The target was a DUF982 domain-containing protein from the Rhizobium/Agrobacterium group.

Target sequence: MHPNEICNPTEIQWQPVIVKLRGGGERTICGPLQGFEILSLHMVSPNSNICANAARCCRLALERKIPPEQARQAFIAATMDQELRAN

Starting antibody Fv, with heavy (HC) and light (LC) chains each numbered sequentially: VH: QVQLVQSGAEVKKPGSSVKVSCKASGYDFTFYLISWVRQAPGQGLEYLGIILPILGSTNYNEKFKGRVTITADKSTSTAYMELSSLRSEDTAVYYCARMDLDDDGDYHGFGVWGQGTMVTVSS VL: DVVMTQSPLSLPVTLGQPASISCRSSQSLLNSDGNNWLYWFQQRPGQSPRRLIYKASNRDSGVPDRFSGSGSGTDFTLKISRVEAEDVGVYYCMQSLGYPYTFGQGTKLEIK

Predicted structure:
């Protein structure tokens, strides 16, 4: 059972993004909450400029201060970086 | 207003486990990261790991991977740190600490600290 | 892991005089946005640590203005312009650019 395959409809969502982690496995990220989790906990350098900006955007989207799509784009930019694969 | 209150001192034997609690109040527990550090007597500070309580997701210092487990109970606003296979060098004060936001919206660790929990490991 | 090295490890200071504590990291803490992910903590005897400085130079709320942080990249300094009796304790630097978070060994400040 993959919890990320079942998006919670009561949570703020964006068009799902698939993230690949070093050592195998994939996760489907349905919105800024799970995006914030990845950026805060599963990046090599969570406070690097690109990761910190994306995490901030995810928080702002959760607070309904920016559109989820803006946070999604920042998340994609941060997770396309090779830092996830160094995990 | 924001407070982290930890459980009381523990005396443990080598090979056993200890579970320290950290009860949060004055804020929304589920969304703020909680870190754990320790300080052996007369020594410096050492990071153990961190948890995002709303999801229960963690990051552990690899030095302690396999021995440390950090959990959170949202219903009681309490984080827990369990350290297994205790050794004498695990004798330390264990602290929880919460991340906070600066004026630019960046998260910074260790903004609010618990009072510490002394864990003594002796035969 | 990023190694954080403090000097001096022991700092006796005459009351009312300045104090300076150095922290060096094994790799740069400077982000491309110009921020340094370096922190200073104070631990008074028998107490939990307290954050004094975040992002190398920003004082936390409630921290007296006699405390200041400076430096960039790998070399950082905490200064106390005029030491008071309440400043006795151990001071730690810490980096949070990446996991695991790592601390310096600490500097014990004493009034001589």

All structures and binding outcomes described here were computed, not measured.

## Mutant 1

HC leucine 33 was changed to isoleucine and HC leucine 55 to valine. The former had grazed target Ser40 and Leu41, and the latter had rested against target Leu33 and Glu37. According to the structural model, the pair decreased binding, and the starting design remained the reference. No reliable pose emerged, so contacts could not explain the loss.

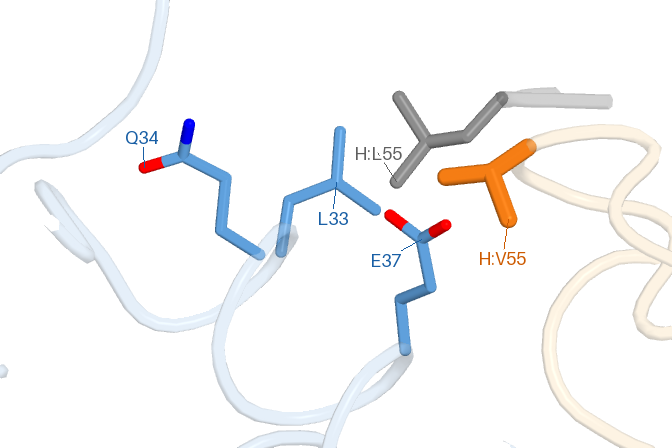
HC leucine 55 to valine near target Leu33, Gln34 and Glu37, with the old side chain gray, the new one orange and target residues blue. In every panel, a dashed line is a polar contact in that particular model; the text follows the consensus of the predictions, so the two can differ.

## Mutant 2

HC aspartate 106, which had no consistent target contact, was changed to histidine. Against the reference, this was predicted to give a better binder, and the mutant became the new reference. The histidine lay against target Asn47 and Ala52 and hydrogen-bonded to Asn49 and the Asn47 backbone. HC Tyr107 gained hydrogen bonds to target Ser40 and Asn47, while LC Trp37 lost its bond to Asn47. Histidine probably helped by engaging a polar loop that aspartate had left unused.

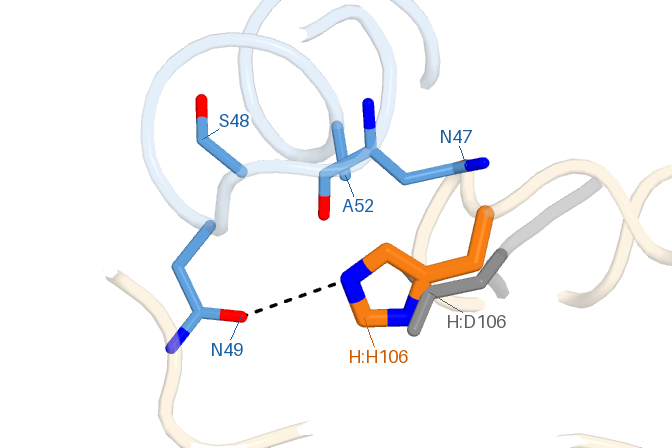
HC aspartate 106 to histidine near target Asn47, Asn49 and Ala52, with the old binder superimposed on the new pose.

## Mutant 3

HC phenylalanine 31 to isoleucine was combined with HC isoleucine 54 to glycine. The old residues had touched target Leu62 and Leu33, respectively. With these substitutions, the binder was expected to bind more avidly, and both were carried forward. HC Ile31 kept the Leu62 contact and added packing and a backbone hydrogen bond with target Arg59. HC Gly54 scarcely reached target Leu33, but HC Leu52 now met it, although HC His106 and Tyr107 lost some contacts. Smaller residues may have let the loops settle against the target helices, but neither substitution was tested alone.

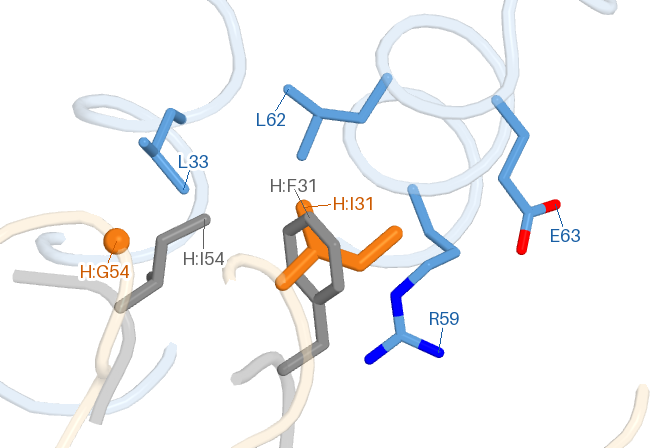
HC phenylalanine 31 to isoleucine and isoleucine 54 to glycine near target Leu33, Arg59, Leu62 and Glu63.

## Mutant 4

HC isoleucine 31, in contact with target Arg59 and Leu62, was returned to phenylalanine. HC aspartate 104, at the fringe of target Ala52, Asn53 and Arg56, was changed to serine. Considered together, these worsened predicted binding and were dropped. Serine stayed peripheral, while phenylalanine reached target Glu63 but lacked the backbone hydrogen bond to Arg59. HC Tyr32 also lost its packing there, suggesting that a looser hold on Arg59 contributed.

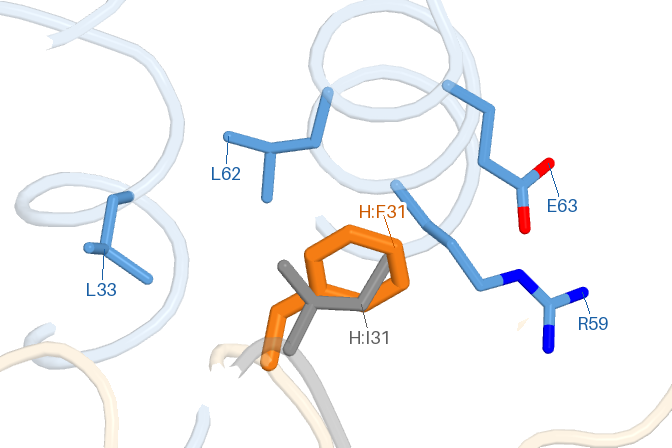
HC isoleucine 31 to phenylalanine near target Leu33, Arg59, Leu62 and Glu63.

## Mutant 5

HC glycine 105 was changed to lysine and LC serine 96 to arginine. The glycine had skirted target Ala52, Ala55 and Arg56, and the serine backbone had hydrogen-bonded to target Asn47. The pair amounted to a roughly neutral change in computed binding and was not kept. Lysine found no lasting partner. Arginine lost the Asn47 bond, but the LC Leu97 backbone took it over, possibly compensating.

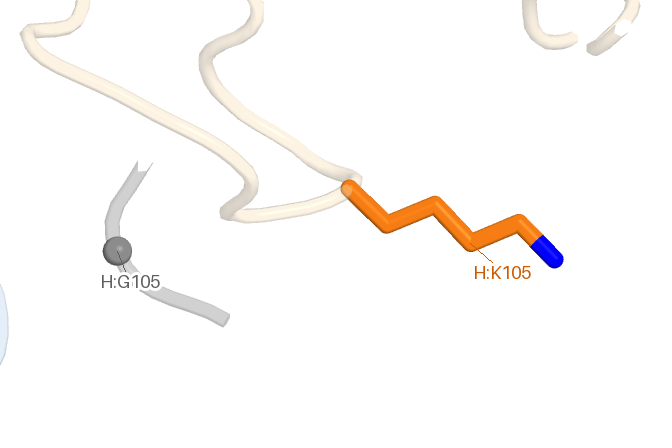
HC glycine 105 to lysine, with the old binder superimposed on the new pose and no target residue near enough to draw.

## Mutant 6

HC isoleucine 50, which lightly touched target Leu41, was changed to glutamate, and LC serine 96, bonded to target Asn47, to asparagine. According to the model, binding decreased sharply, and the reference stood. The binder adopted a different pose, with a salt bridge from the glutamate to target Arg56 and a backbone hydrogen bond from the asparagine to target Asn49. A charge beside hydrophobic Leu41 may have disfavored the original arrangement.

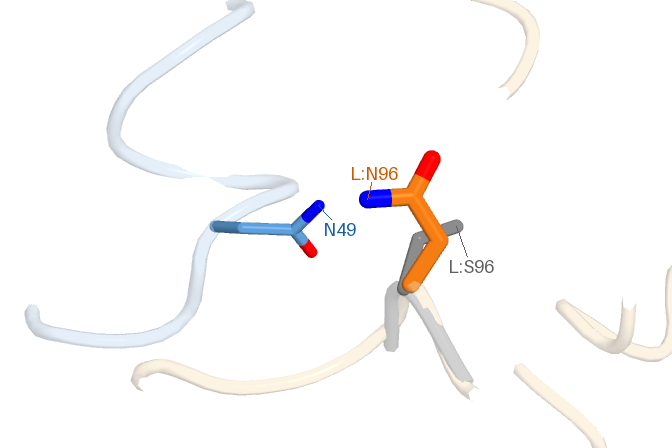
LC serine 96 to asparagine near target Asn49, with the old binder superimposed on the new pose.

## Mutant 7

HC serine 57, which sat against target Glu37 and hydrogen-bonded to it, was changed to tyrosine. Against the reference, this was predicted to give a far poorer binder, and it was discarded. The mutant could not be placed reliably on the target. Serine's short hydroxyl side chain suits a nearby carboxylate, and an aromatic ring may not have fitted.

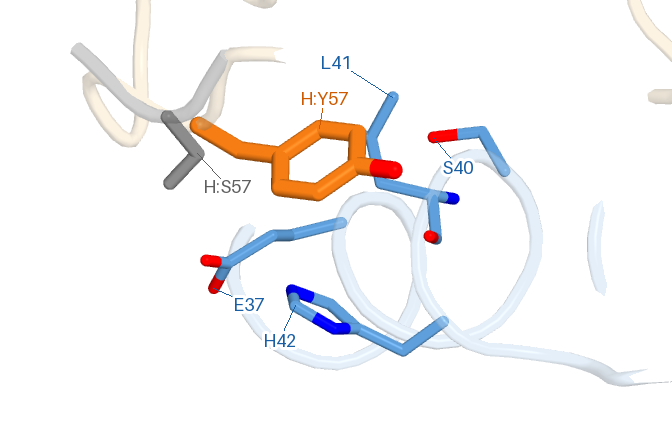
HC serine 57 to tyrosine, superimposed on the reference pose near target Glu37, Ser40, Leu41 and His42.

## Mutant 8

HC tyrosine 32, which lay along target Arg59 and hydrogen-bonded to it, was changed to aspartate. With this substitution, the binder was expected to bind less avidly, so tyrosine stayed. Aspartate formed a salt bridge with Arg59, but the ring's packing disappeared, as did the contact between HC Leu52 and target Leu33. Charge pairing apparently could not replace an aromatic surface against this arginine.

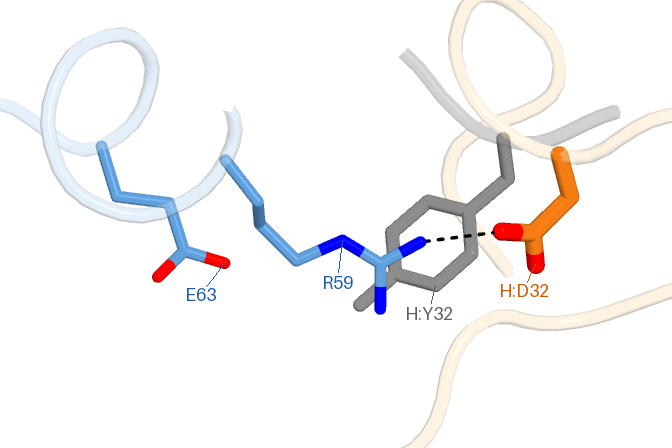
HC tyrosine 32 to aspartate near target Arg59 and Glu63.

## Mutant 9

HC serine 57, the hydrogen-bond partner of target Glu37, was next changed to tryptophan. This substitution greatly worsened predicted binding and was not retained. As with tyrosine, no dependable pose was obtained, consistent with too little room for a bulky ring.

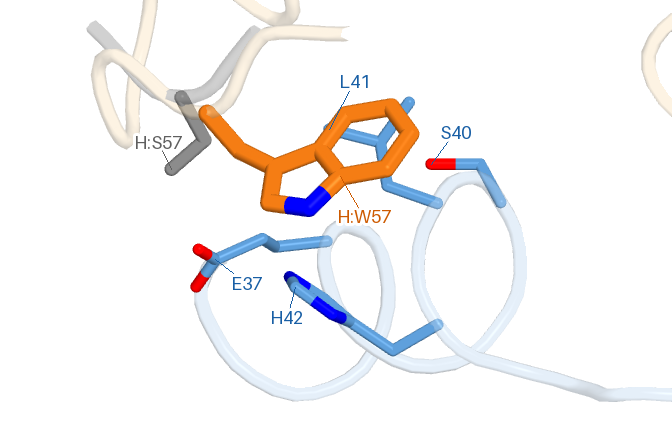
HC serine 57 to tryptophan, superimposed on the reference pose near target Glu37, Ser40, Leu41 and His42.

## Mutant 10

HC tyrosine 32 to tryptophan was paired with HC tyrosine 107 to phenylalanine. The first tyrosine had engaged target Arg59, and the second target Phe36 and Ser40. The pair was best regarded as neutral for modelled binding, leaving the reference unchanged. Tryptophan stayed against Arg59 without the hydrogen bond. Phenylalanine added contacts with target Leu39 and Ala55 and a backbone hydrogen bond to target Asn47. Gains and losses may have cancelled.

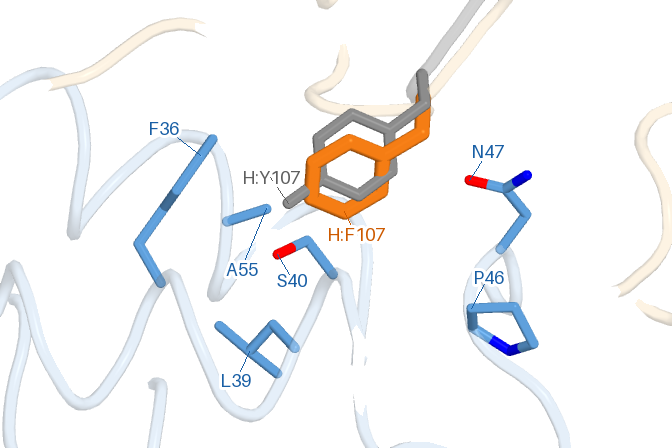
HC tyrosine 107 to phenylalanine near target Phe36, Leu39, Ser40, Asn47 and Ala55.

## Mutant 11

HC glycine 54, in marginal contact with target Leu33, was changed to methionine. According to the structural model, this greatly decreased binding, and glycine was kept. Methionine pressed against target Leu33, but HC Leu52 lost that contact and HC Ile31 lost its packing against target Arg59. A large side chain here probably propped the loops away, as the original isoleucine may also have done.

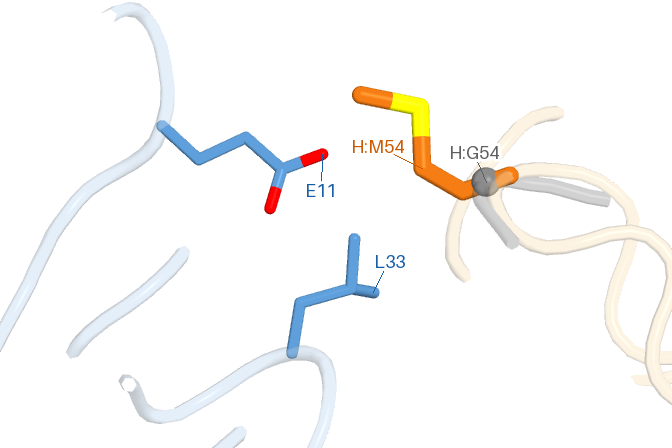
HC glycine 54 to methionine near target Glu11 and Leu33.

## Mutant 12

HC isoleucine 50 was changed to methionine and HC glycine 105 to leucine. The isoleucine had only brushed target Leu41, and the glycine target Ala52, Ala55 and Arg56. Against the reference, the pair was predicted to give a poorer binder and was set aside. Methionine gained packing against Leu41 while LC Tyr99 lost it, and the new leucine hardly reached Ala52. The added bulk seemingly just traded contacts, which did not fully explain the decline.

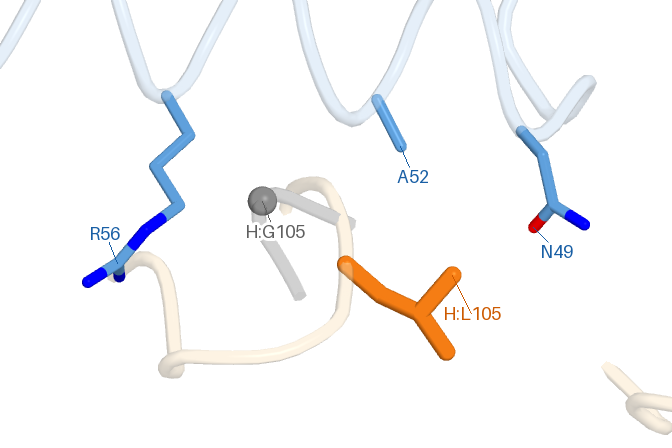
HC glycine 105 to leucine near target Asn49, Ala52 and Arg56.

## Mutant 13

HC tyrosine 107, against target Phe36 and Ser40, was changed to phenylalanine. LC tyrosine 99, which touched target Leu41 and hydrogen-bonded to the Ser40 backbone, was changed to arginine. With both, the binder was expected to bind more avidly, and it became the reference. Arginine hydrogen-bonded to the backbones of Ser40 and Leu41 while staying against Leu41. Phenylalanine reached target Leu39, and both its backbone and HC His106 bonded to target Asn47. Arginine plausibly suited the exposed carbonyls at the helix end. Phenylalanine had also appeared in a neutral pair, which hinted at a role for arginine without isolating it.

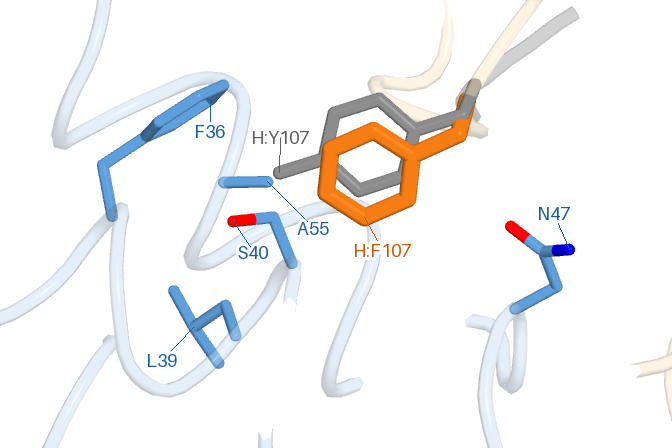
HC tyrosine 107 to phenylalanine near target Phe36, Leu39, Ser40, Asn47 and Ala55.

## Mutant 14

HC serine 57, bonded to target Glu37, was changed to methionine, and HC histidine 106, which engaged target Asn47, Asn49 and Ala52, to glutamine. Taken together, these worsened computed binding and were rejected. The new residues still touched Glu37 and Ala52, respectively, but neither hydrogen-bonded to the target. Lost polar contacts at either site could have been responsible.

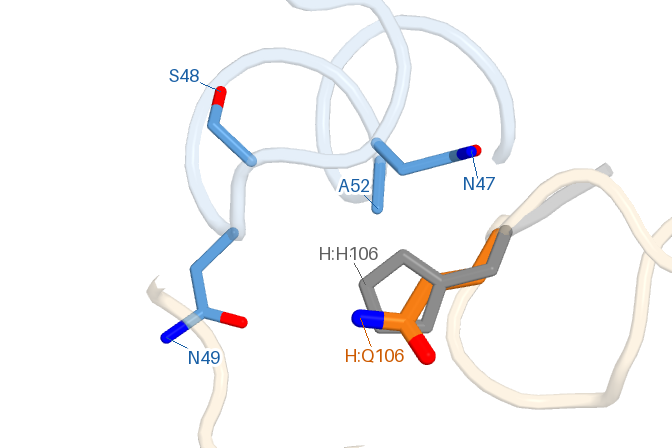
HC histidine 106 to glutamine near target Asn47, Ser48, Asn49 and Ala52.

## Mutant 15

HC aspartate 100, salt-bridged to target Arg59, was changed to glutamate, and LC asparagine 31, hydrogen-bonded to the target Asn47 backbone, to aspartate. The pair counted as roughly neutral for predicted binding and was not adopted. Both interactions disappeared, but LC Asp33 engaged target Asn49 and HC Phe107 reached target Ala55, perhaps offsetting the losses.

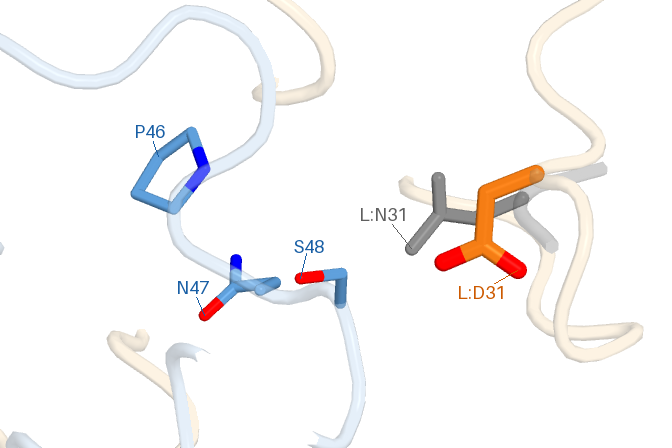
LC asparagine 31 to aspartate near target Pro46, Asn47 and Ser48.

## Mutant 16

HC tyrosine 32, against target Arg59, was changed to alanine, and HC leucine 33, against target Phe36 and Ser40, to proline. The pair represented a large downgrade in modelled binding, and the reference stood. Alanine made no persistent contact and proline kept only Phe36, although HC Ile50 now met target Leu41. The missing ring and proline's constraint on the backbone may both have contributed.

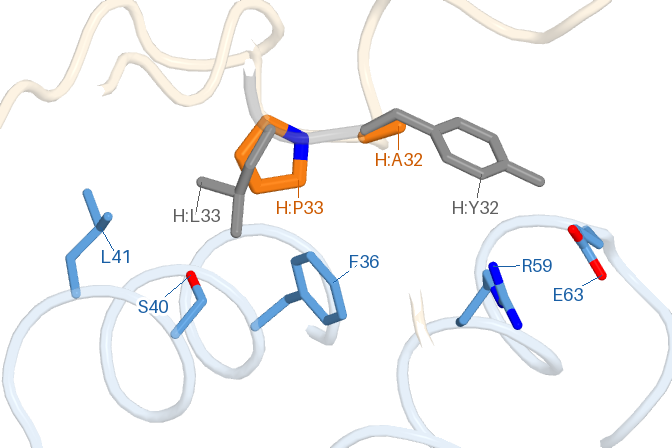
HC tyrosine 32 to alanine and leucine 33 to proline near target Phe36, Ser40, Leu41 and Arg59.

## Design preferences

Mutant 13 was the best design overall, with a confidently modelled interface and far better predicted binding than the start. It carried the new residues HC Ile31, Gly54, His106 and Phe107 and LC Arg99.

Final sequence: VH: QVQLVQSGAEVKKPGSSVKVSCKASGYDFTIYLISWVRQAPGQGLEYLGIILPGLGSTNYNEKFKGRVTITADKSTSTAYMELSSLRSEDTAVYYCARMDLDDDGHFHGFGVWGQGTMVTVSS VL: DVVMTQSPLSLPVTLGQPASISCRSSQSLLNSDGNNWLYWFQQRPGQSPRRLIYKASNRDSGVPDRFSGSGSGTDFTLKISRVEAEDVGVYYCMQSLGRPYTFGQGTKLEIK

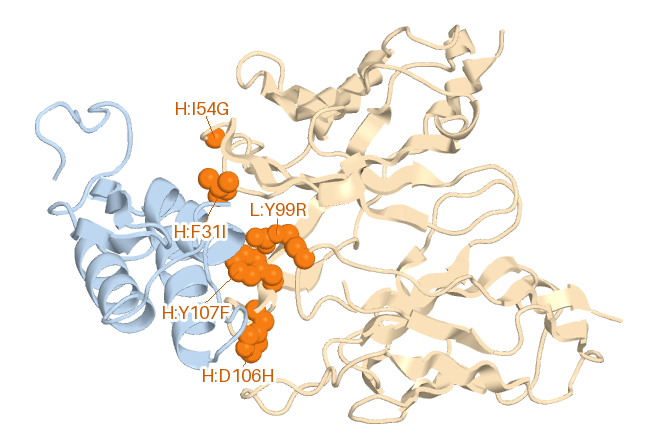
The final complex, with the target pale blue, the binder pale orange and side chains that differ from the start as orange spheres.

The predictions favored hydrophobic coverage of the target helix spanning Leu33 to Leu41, supplied by HC Leu33, Leu52, Leu55 and Phe107, with glycine at HC 54 apparently leaving room. Around target Arg59, they favored a design with aliphatic HC Ile31 and Leu101 and an aromatic ring at HC 32. The salt bridge from HC Asp100 appeared replaceable.

They also favored well-placed hydrogen-bonding side chains: a small hydroxyl at HC 57 for target Glu37, histidine at HC 106 for target Asn47 and Asn49, and, alongside HC Phe107, arginine at LC 99 for the target Ser40 and Leu41 backbone. They most clearly disfavored aromatic rings at HC 57, bulk at HC 54 and aspartate at HC 32. Replacing HC Leu33 or Ile50 was also unfavorable, though tested only together with other substitutions.